# Designing a nanobody against CutA

The target is CutA, a bacterial divalent-cation tolerance protein. The site spans helices, strands and loops, and combines many acidic side chains with patches of nonpolar and aromatic surface.

Target sequence: MSHSTRMLFCTCGDEQEASALAHYLIEEKLAACVNIIPKVQSVYEWNGKVESDTELLLIIKTSKLKLQSLKDAIKQKHSYDSPELISFKIDDGLPEYLSWIEAQTK

Starting nanobody: DVQLVESGGGLVQPGGSLRLSCAASGRRLGRAVLGWFRQAPGKEREFIGAILVVFDITYYALSEKGRFTISRDNSKNTLYLQMNSLRPEDTAVYYCAARVRRSRSDNDFDYWGQGTLVTVSS

Structure prediction before any mutation:
């Protein structure tokens, strides 16, 4: 396959931060598209206690070319010291859409 | 670790203006959310607005009608609330607050100032 596109999951604690981060990533051409899912229930263990919080999920589409810069930007801009940021290879998709992702992140 | 000290409250006539200051010190303020709240007697604490420091973006509660402006002095770590066209219903204790997250478990505004009283009266 000829495309090197990536999808990332990143969570944010509030709507204003999620929106600001999403716009920043697009404006800096670190991502082609960011979907914001406004209500995600996060369940995890922290300091020996199971926590349950409402967060927002960013679904970020980008290219392999921008992956490291994207990770660096989120590490710098995100309010969490260790934010959730995980990457997946996009195995397949509509060729025009995958090409568009690469074009937007050049 | 974060300290917030409000100042500038007082007695003001209806229609008047007042600028509140919040001196902020401590760790991790560069990625903080700094906000203003108020609490009128017998009422719940009310969010006014906040600034996302890392992005230098301000936002306001949906109920805010444009009479209040939030700004920050980059060189002094000072948050301001400019209040114009004050009305008697603006009488409240005004609080500066900070949210400094290290992880997702640090969700709400965690640091609060002592508050400064604003009285709007003839």
């Amino acid at each position: 396959m000829s495309h090197s596109t990536r999808m990332l999951f990143c969570t944010c604690g509030d709507e204003q931060e999620a929106s600001a981060l999403a716009h920043y990533l697009i404006e800096e051409k670190l991502a082609a598209c960011v979907n914001i899912i406004p209500k995600v229930q996060s369940v995890y263990e922290w300091n020996g206690k199971v926590e349950s919080d409402t967060e927002l999920l960013l679904i970020i589409k980008t290219s392999k070319l921008k992956l490291q810069s994207l990770k660096d930007a989120i590490k710098q801009k995100h309010s969490y010291d260790s934010p959730e940021l995980i990457s997946f290879k996009i195995d397949d998709g509509l060729p025009e859409y995958l090409s568009w992702i690469e074009a937007q992140t050049k | 670790d974060v300290q917030l000290v409000e100042s500038g409250g007082g007695l003001v006539q209806p229609g008047g203006s007042l600028r509140l200051s919040c001196a902020a010190s401590g760790r991790r303020l560069g990625r903080a959310v700094l906000g203003w709240f108020r609490q009128a007697p017998g009422k719940e604490r009310e969010f006014i607005g906040a600034i996302l420091v890392v992005f230098d973006i301000t936002y306001y509660a949906l109920s805010e009608k444009g009479r209040f402006t939030i700004s920050r002095d980059n060189s002094k770590n000072t948050l301001y609330l400019q209040m114009n066209s004050l009305r008697p219903e603006d009488t409240a204790v005004y609080y500066c607050a900070a949210r400094v997250r290290r992880s997702r478990s640090d969700n709400d505004f965690d640091y609060w100032g002592q508050g400064t009283l604003v009285t709007v009266s003839s």

Residues are numbered sequentially along each chain, without an antibody numbering scheme. All structures and binding effects here are computed rather than measured, and may be mistaken.

The nanobody begins with all three binding loops engaged. In CDR1, Arg28 and Arg31 form salt bridges with target Asp81. In CDR2, Leu52, Val54, Phe55 and Tyr59 lie against the target's helices. CDR3 contributes Arg99 and the stretch from Arg102 to Ser105, which meet its loops and strands. Each variant is made from, and compared with, the best design so far, called the incumbent. Substitutions are always in the nanobody.

## V54W, F55Y and R104K

Together, V54W, F55Y and R104K are predicted to destabilize the complex severely. In the incumbent, binder Val54 rests against target Lys77, and binder Phe55 against target Ala20, Leu21, Tyr24 and Lys77. Binder Arg104 hydrogen-bonds to target Thr11 and forms salt bridges with Glu55 and Glu84. Lysine keeps the charge but lacks arginine's broad hydrogen-bonding group, and the larger CDR2 residues may crowd the helices. The variant cannot be placed reliably, so both explanations are inferences.

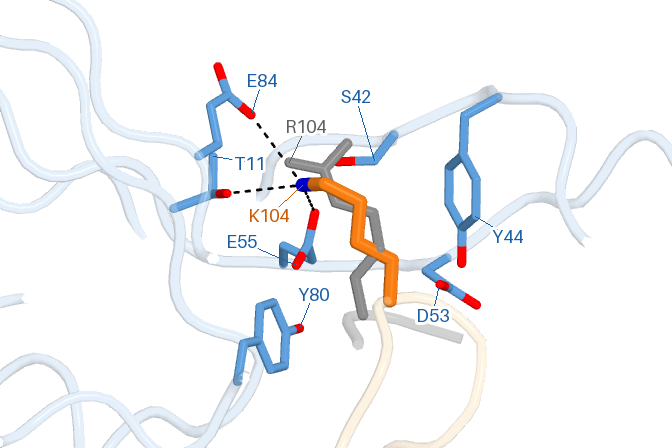
R104K near target Thr11, Glu55 and Glu84, with the old side chain gray, the new one orange and target residues blue. Here and below, any dashes link polar atoms that lie close in one sampled model; the text counts only contacts that most of the models share.

## R101K and R104E

The variant with R101K and R104E comes out far behind in the prediction. Binder Arg101 only grazes target Ser79, Tyr80 and Asp81 at this stage, whereas binder Arg104 pairs with two target glutamates. No dependable structure emerges, but a negative charge facing those glutamates is the likelier problem.

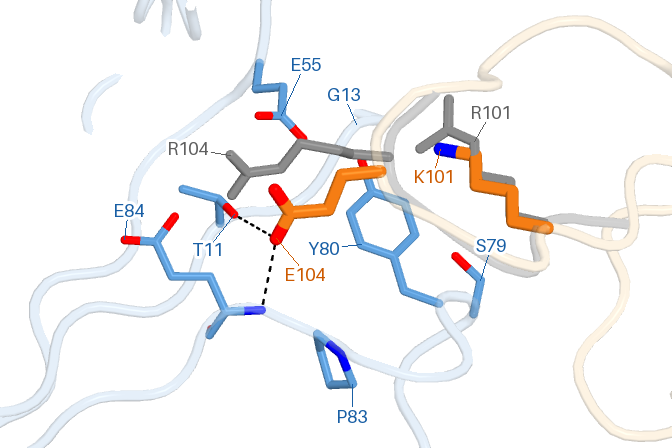
R104E and R101K with target Glu55, Ser79, Tyr80 and Glu84.

## V54Q

On its own, V54Q is predicted to destabilize the complex. A compact nonpolar side chain against target Lys77 becomes longer and polar, and its new contacts are uncertain. The position may have little room, or may suit a nonpolar group beside the lysine's hydrocarbon stem.

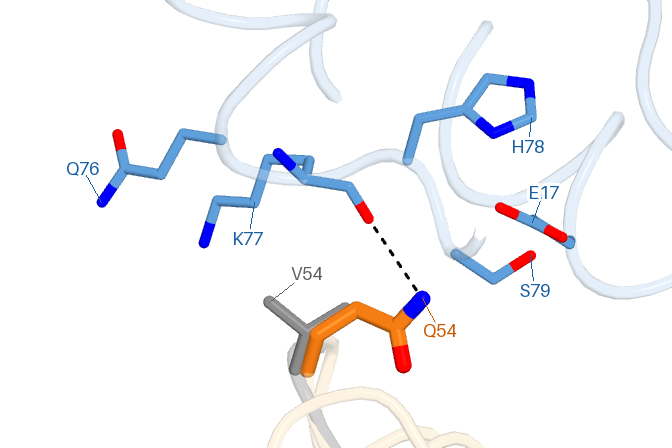
V54Q beside target Glu17, Gln76 and Lys77.

## L52F and I57T

Pairing L52F with I57T puts the variant far behind in the prediction. Binder Leu52 lies against target Gln16, while binder Ile57 just reaches target Ala20. A rigid ring may fit poorly in the leucine's place, but the variant's position is unresolved and this comparison cannot separate the substitutions.

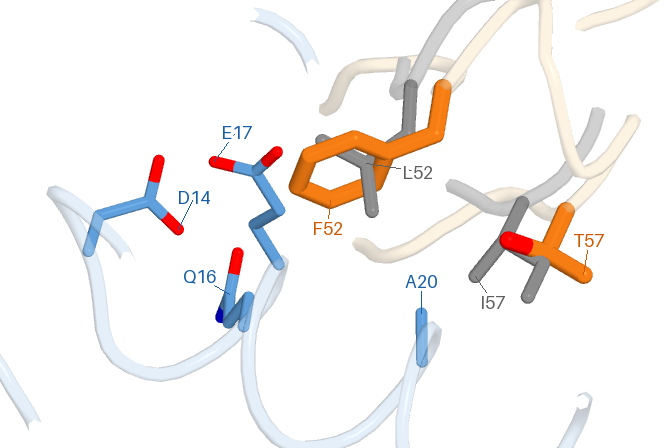
L52F and I57T with target Gln16, Glu17 and Ala20.

## R102E, R104F and S105T

A large destabilization is predicted for R102E, R104F and S105T. In the incumbent, binder Arg102 shares a backbone hydrogen bond with target Asp81, and binder Ser105 hydrogen-bonds to target Tyr44. Phenylalanine cannot make the salt bridges of binder Arg104. Although the new arrangement is unknown, removing two positive charges and adding a negative one probably suits this acidic surface badly.

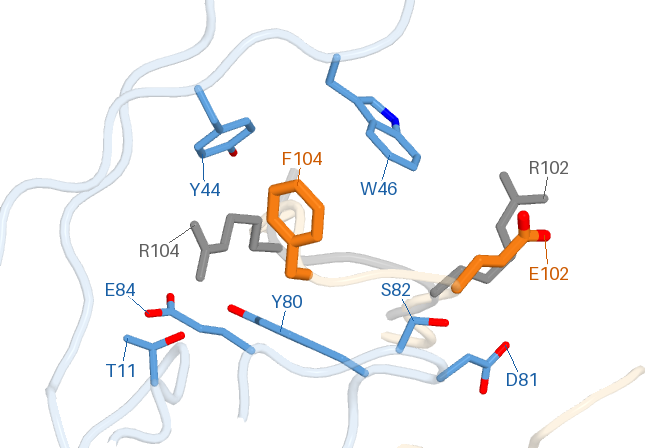
R104F and R102E among target Tyr44, Tyr80, Asp81 and Glu84.

## I57M

I57M comes out about level in the prediction. Methionine makes fuller contact with target Ala20 than isoleucine does, and binder Arg101 gains a salt bridge with target Asp14. The added contacts bring no clear benefit, and the substitution is not kept.

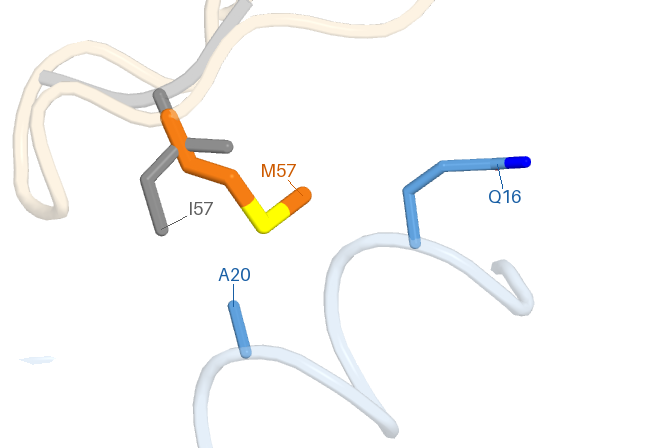
I57M next to target Gln16 and Ala20.

## S105P and N107T

S105P with N107T is predicted to destabilize the complex. Binder Ser105 sits against target Tyr44 and makes a backbone hydrogen bond with it, while binder Asn107 only brushes target Tyr80. Proline restricts the backbone and removes its amide hydrogen, which could distort CDR3, though there is no trustworthy structure to confirm this.

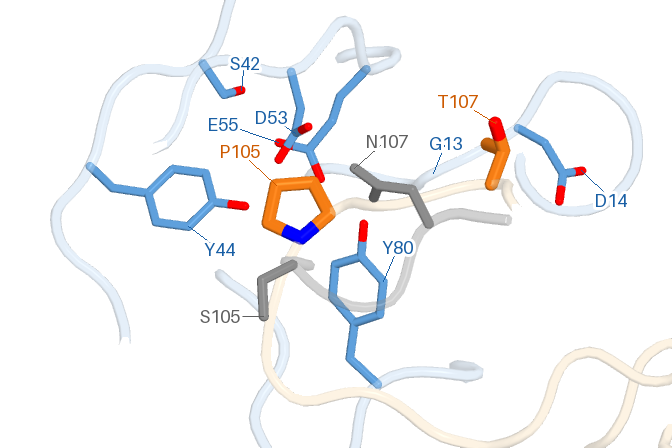
S105P and N107T laid onto the earlier design's pose, near target Tyr44, Asp53 and Tyr80.

## R101K and S105P

Combining R101K with S105P also leaves the variant behind in the prediction. Its placement is again uncertain. Since binder Arg101 has only marginal contacts to lose, suspicion falls on the proline facing target Tyr44, which this variant shares with the previous one.

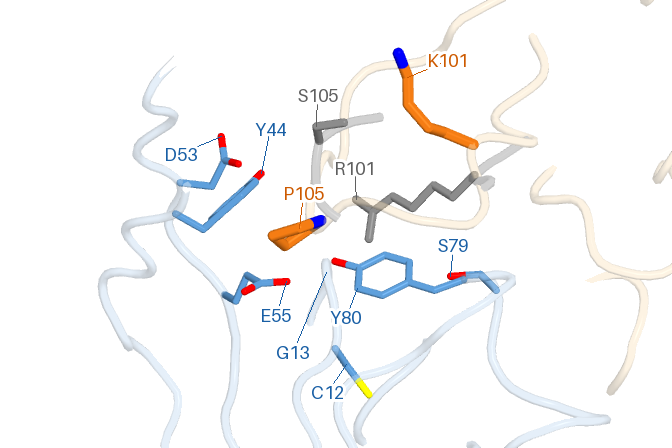
S105P and R101K laid onto the earlier design's pose, near target Tyr44, Ser79 and Tyr80.

## R101K, R104E and N107D

R101K, R104E and N107D are predicted to destabilize the complex greatly. Binder positions 101 and 107 start with slight contacts, so charge reversal beside target Glu55 and Glu84 is again the main suspect. The added aspartate may worsen the repulsion, but the new contacts cannot be assigned.

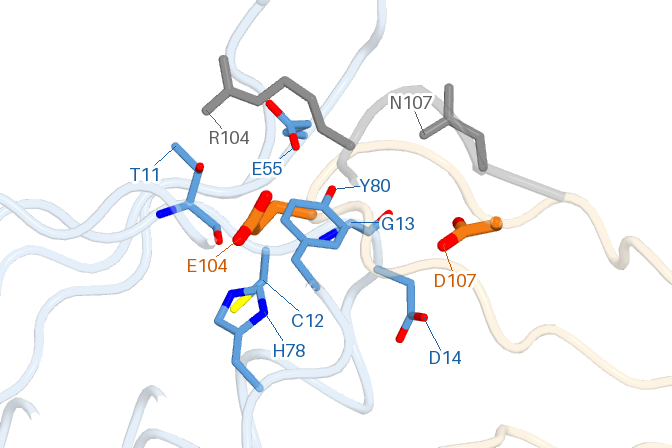
R104E and N107D laid onto the earlier design's pose, near target Thr11, Asp14, Glu55 and Tyr80.

## R31K and S105G

The variant with R31K and S105G comes out ahead in the prediction. Binder Arg31 hydrogen-bonds to the target backbone at Lys75 and His78 and pairs with Asp81; lysine retains only the His78 bond in this model. Binder Gly105 gives up serine's hydrogen bond and merely skims target Tyr44, Asp53 and Tyr80. These thinner contacts do not explain the gain, although glycine may let CDR3 settle with less strain. Both substitutions enter the incumbent.

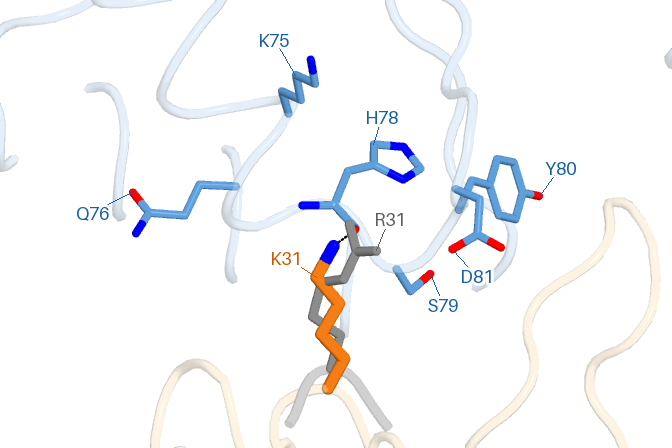
R31K with target Lys75, His78 and Asp81.

## L52E, F55Y and R104G

With L52E, F55Y and R104G, the design falls far behind in the prediction. No reliable complex is obtained, and each substitution has a plausible cost. Glycine removes the side chain that bridges target Glu55 and Glu84, glutamate brings negative charge near target Gln16 and Glu17, and tyrosine adds a hydroxyl to the nonpolar contact with target Ala20 and Leu21.

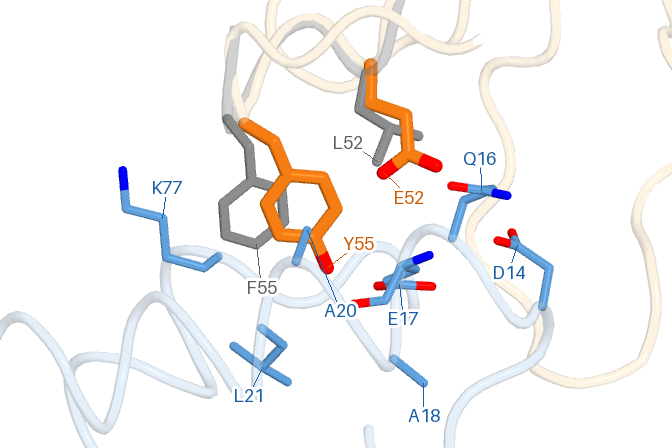
F55Y and L52E laid onto the earlier design's pose, near target Gln16, Glu17, Ala20 and Leu21.

## V54A, S103F and D106E

Together, V54A, S103F and D106E are predicted to stabilize the complex. Binder Ala54 makes a backbone hydrogen bond with target Lys77 in place of valine's packing. Binder Phe103 lies against target Trp46, whereas the incumbent's serine only grazes target Tyr80. Neither acidic residue at binder position 106 holds a steady contact.

Elsewhere, binder Arg28 and Arg101 gain hydrogen bonds to target Ser79, and binder Leu52 reaches target Glu17. Aromatic pairing and a closer approach by CDR2 could both help, but their contributions cannot be separated. All three substitutions are carried forward.

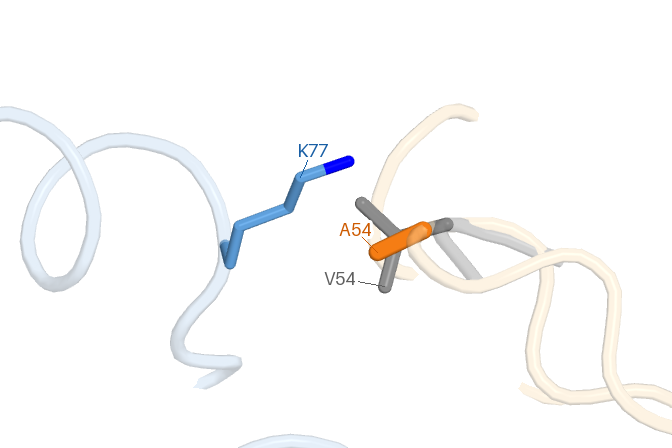
V54A beside target Lys77.

## K31R, R101K and G105D

K31R, R101K and G105D come out far behind in the prediction. By now binder Arg101 is well engaged, with salt bridges to target Asp14 and Glu17 and a hydrogen bond to Ser79. Lysine there keeps only a faint contact with target Tyr80. Binder Asp105 sits close to the like charge of target Asp53, and binder Ile57 loses its packing against target Ala20. The restored binder Arg31 still bonds to the target backbone, so the CDR3 changes seem the likelier cause.

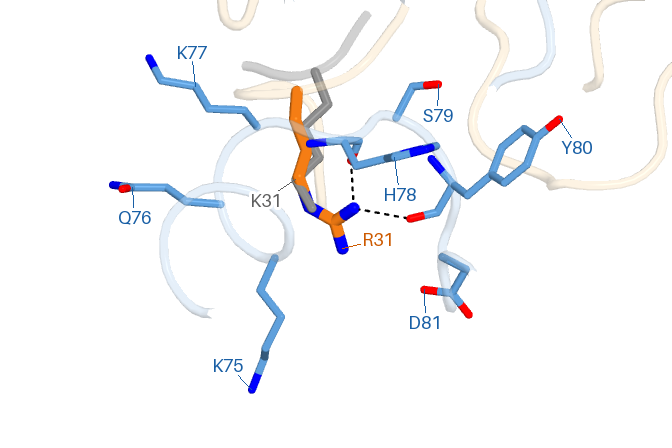
K31R with target Gln76, Lys77, His78 and Tyr80.

## R104E

R104E alone is predicted to destabilize the complex severely. The arginine lies against target Tyr44 and Tyr80 while bonding to Thr11, Glu55 and Glu84; with glutamate, the nanobody has no well-defined placement. This isolates a substitution previously seen only in combinations. Charge reversal here is enough for a large loss, presumably because attraction becomes repulsion.

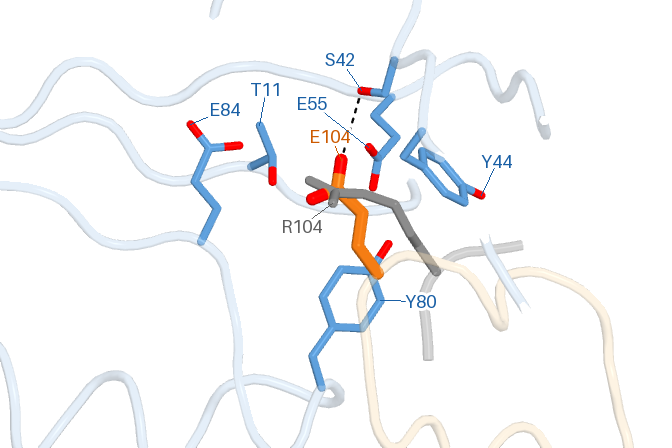
R104E among target Thr11, Tyr44, Glu55, Tyr80 and Glu84.

## K31S and R102M

The prediction places K31S with R102M far behind the incumbent. Serine appears too short to keep the hydrogen bonds that binder Lys31 now makes to the target backbone at Lys75 and His78. Binder Met102 still touches target Asp81 but loses the backbone hydrogen bond. The changes also spread: binder Arg101 loses contacts with target Gly13 and Asp14, and binder Leu52 with target Glu17.

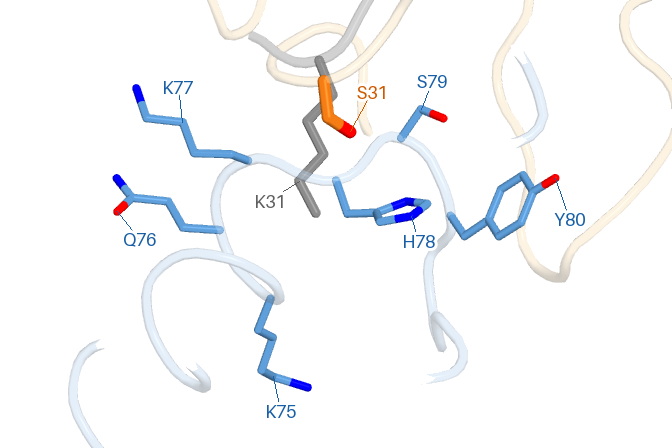
K31S beside target Lys75, Gln76, Lys77 and His78.

## I57T

I57T comes out ahead in the prediction and joins the incumbent. The smaller threonine has less contact with target Ala20 than isoleucine does, so packing does not explain the gain. A polar residue may simply suit the edge of the interface. The result points to L52F as the problem in the earlier pairing, although the surrounding design has since changed.

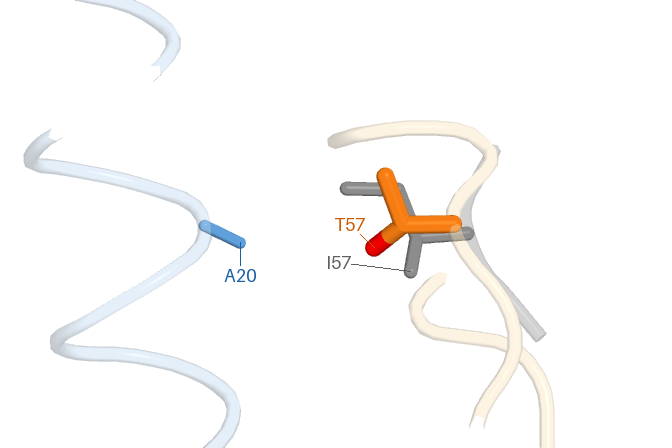
I57T next to target Ala20.

## R99K, R101I and G105N

R99K, R101I and G105N are predicted to destabilize the complex. Binder Lys99 preserves the salt bridge with target Asp14, and binder Asn105 makes only glancing contacts around target Tyr44 and Asp53. Binder Ile101 still meets target Tyr80 but cannot reproduce arginine's bonds to Asp14, Glu17 and Ser79, which is the most plausible cost.

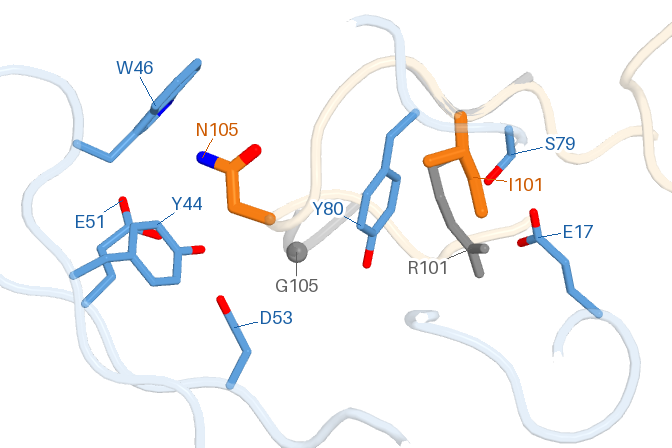
R101I and G105N with target Glu17, Tyr44, Asp53, Ser79 and Tyr80.

## F55H, R102S and G105S

The variant carrying F55H, R102S and G105S lands far behind in the prediction. The smaller, more polar binder His55 loses phenylalanine's contact with target Tyr24. Binder Ser102 keeps the backbone hydrogen bond with target Asp81 but loses arginine's packing and salt bridge there, while binder Ser105 adds little contact. Binder Arg101 also parts from target Ser79. New packing of binder Ala54 against target Lys77, and of binder Phe103 against target Tyr44, evidently does not compensate.

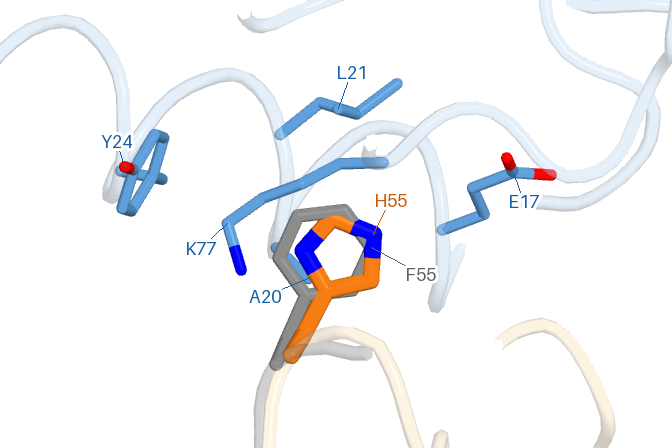
F55H with target Ala20, Leu21, Tyr24 and Lys77.

## The resulting design

The best design carries R31K, V54A, I57T, S103F, S105G and D106E, and comes out far ahead of the starting nanobody in the prediction, with a confidently modelled interface.

Final sequence: DVQLVESGGGLVQPGGSLRLSCAASGRRLGKAVLGWFRQAPGKEREFIGAILVAFDTTYYALSEKGRFTISRDNSKNTLYLQMNSLRPEDTAVYYCAARVRRFRGENDFDYWGQGTLVTVSS

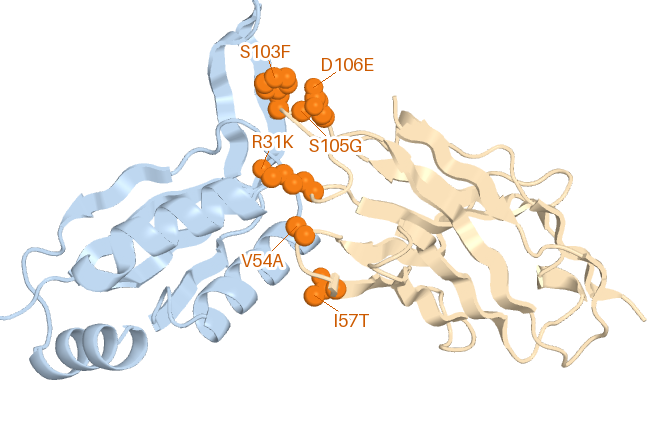
The final complex, with CutA pale blue, the nanobody pale orange and side chains that differ from the start as orange spheres.

## What CutA wants from a binder

The predictions favor an arginine-rich CDR3 against this acidic site. Binder Arg104 engages target Glu55 and Glu84, and every variant replacing it falls far behind. Binder Arg101 pairs with target Asp14 and Glu17, and binder Arg102 with target Asp81; variants replacing either also lose, though always alongside other substitutions. Binder Arg28 and Arg99 add salt bridges, and a long basic side chain at position 31 reaches the target backbone.

Around these charges, the favored design places Phe55 against the target's helical patch and Phe103 against target Trp46, with binder Leu52 and Tyr59 at target Gln16. It has small residues at binder positions 54, 57 and 105, although only the benefit of Thr57 is shown in isolation.

The predictions most clearly disfavor negative charge at binder position 104, and they also count against glutamine at 54. Combined substitutions further suggest avoiding proline or aspartate at 105, bulky rings at 52 and 54, and more polar rings at 55.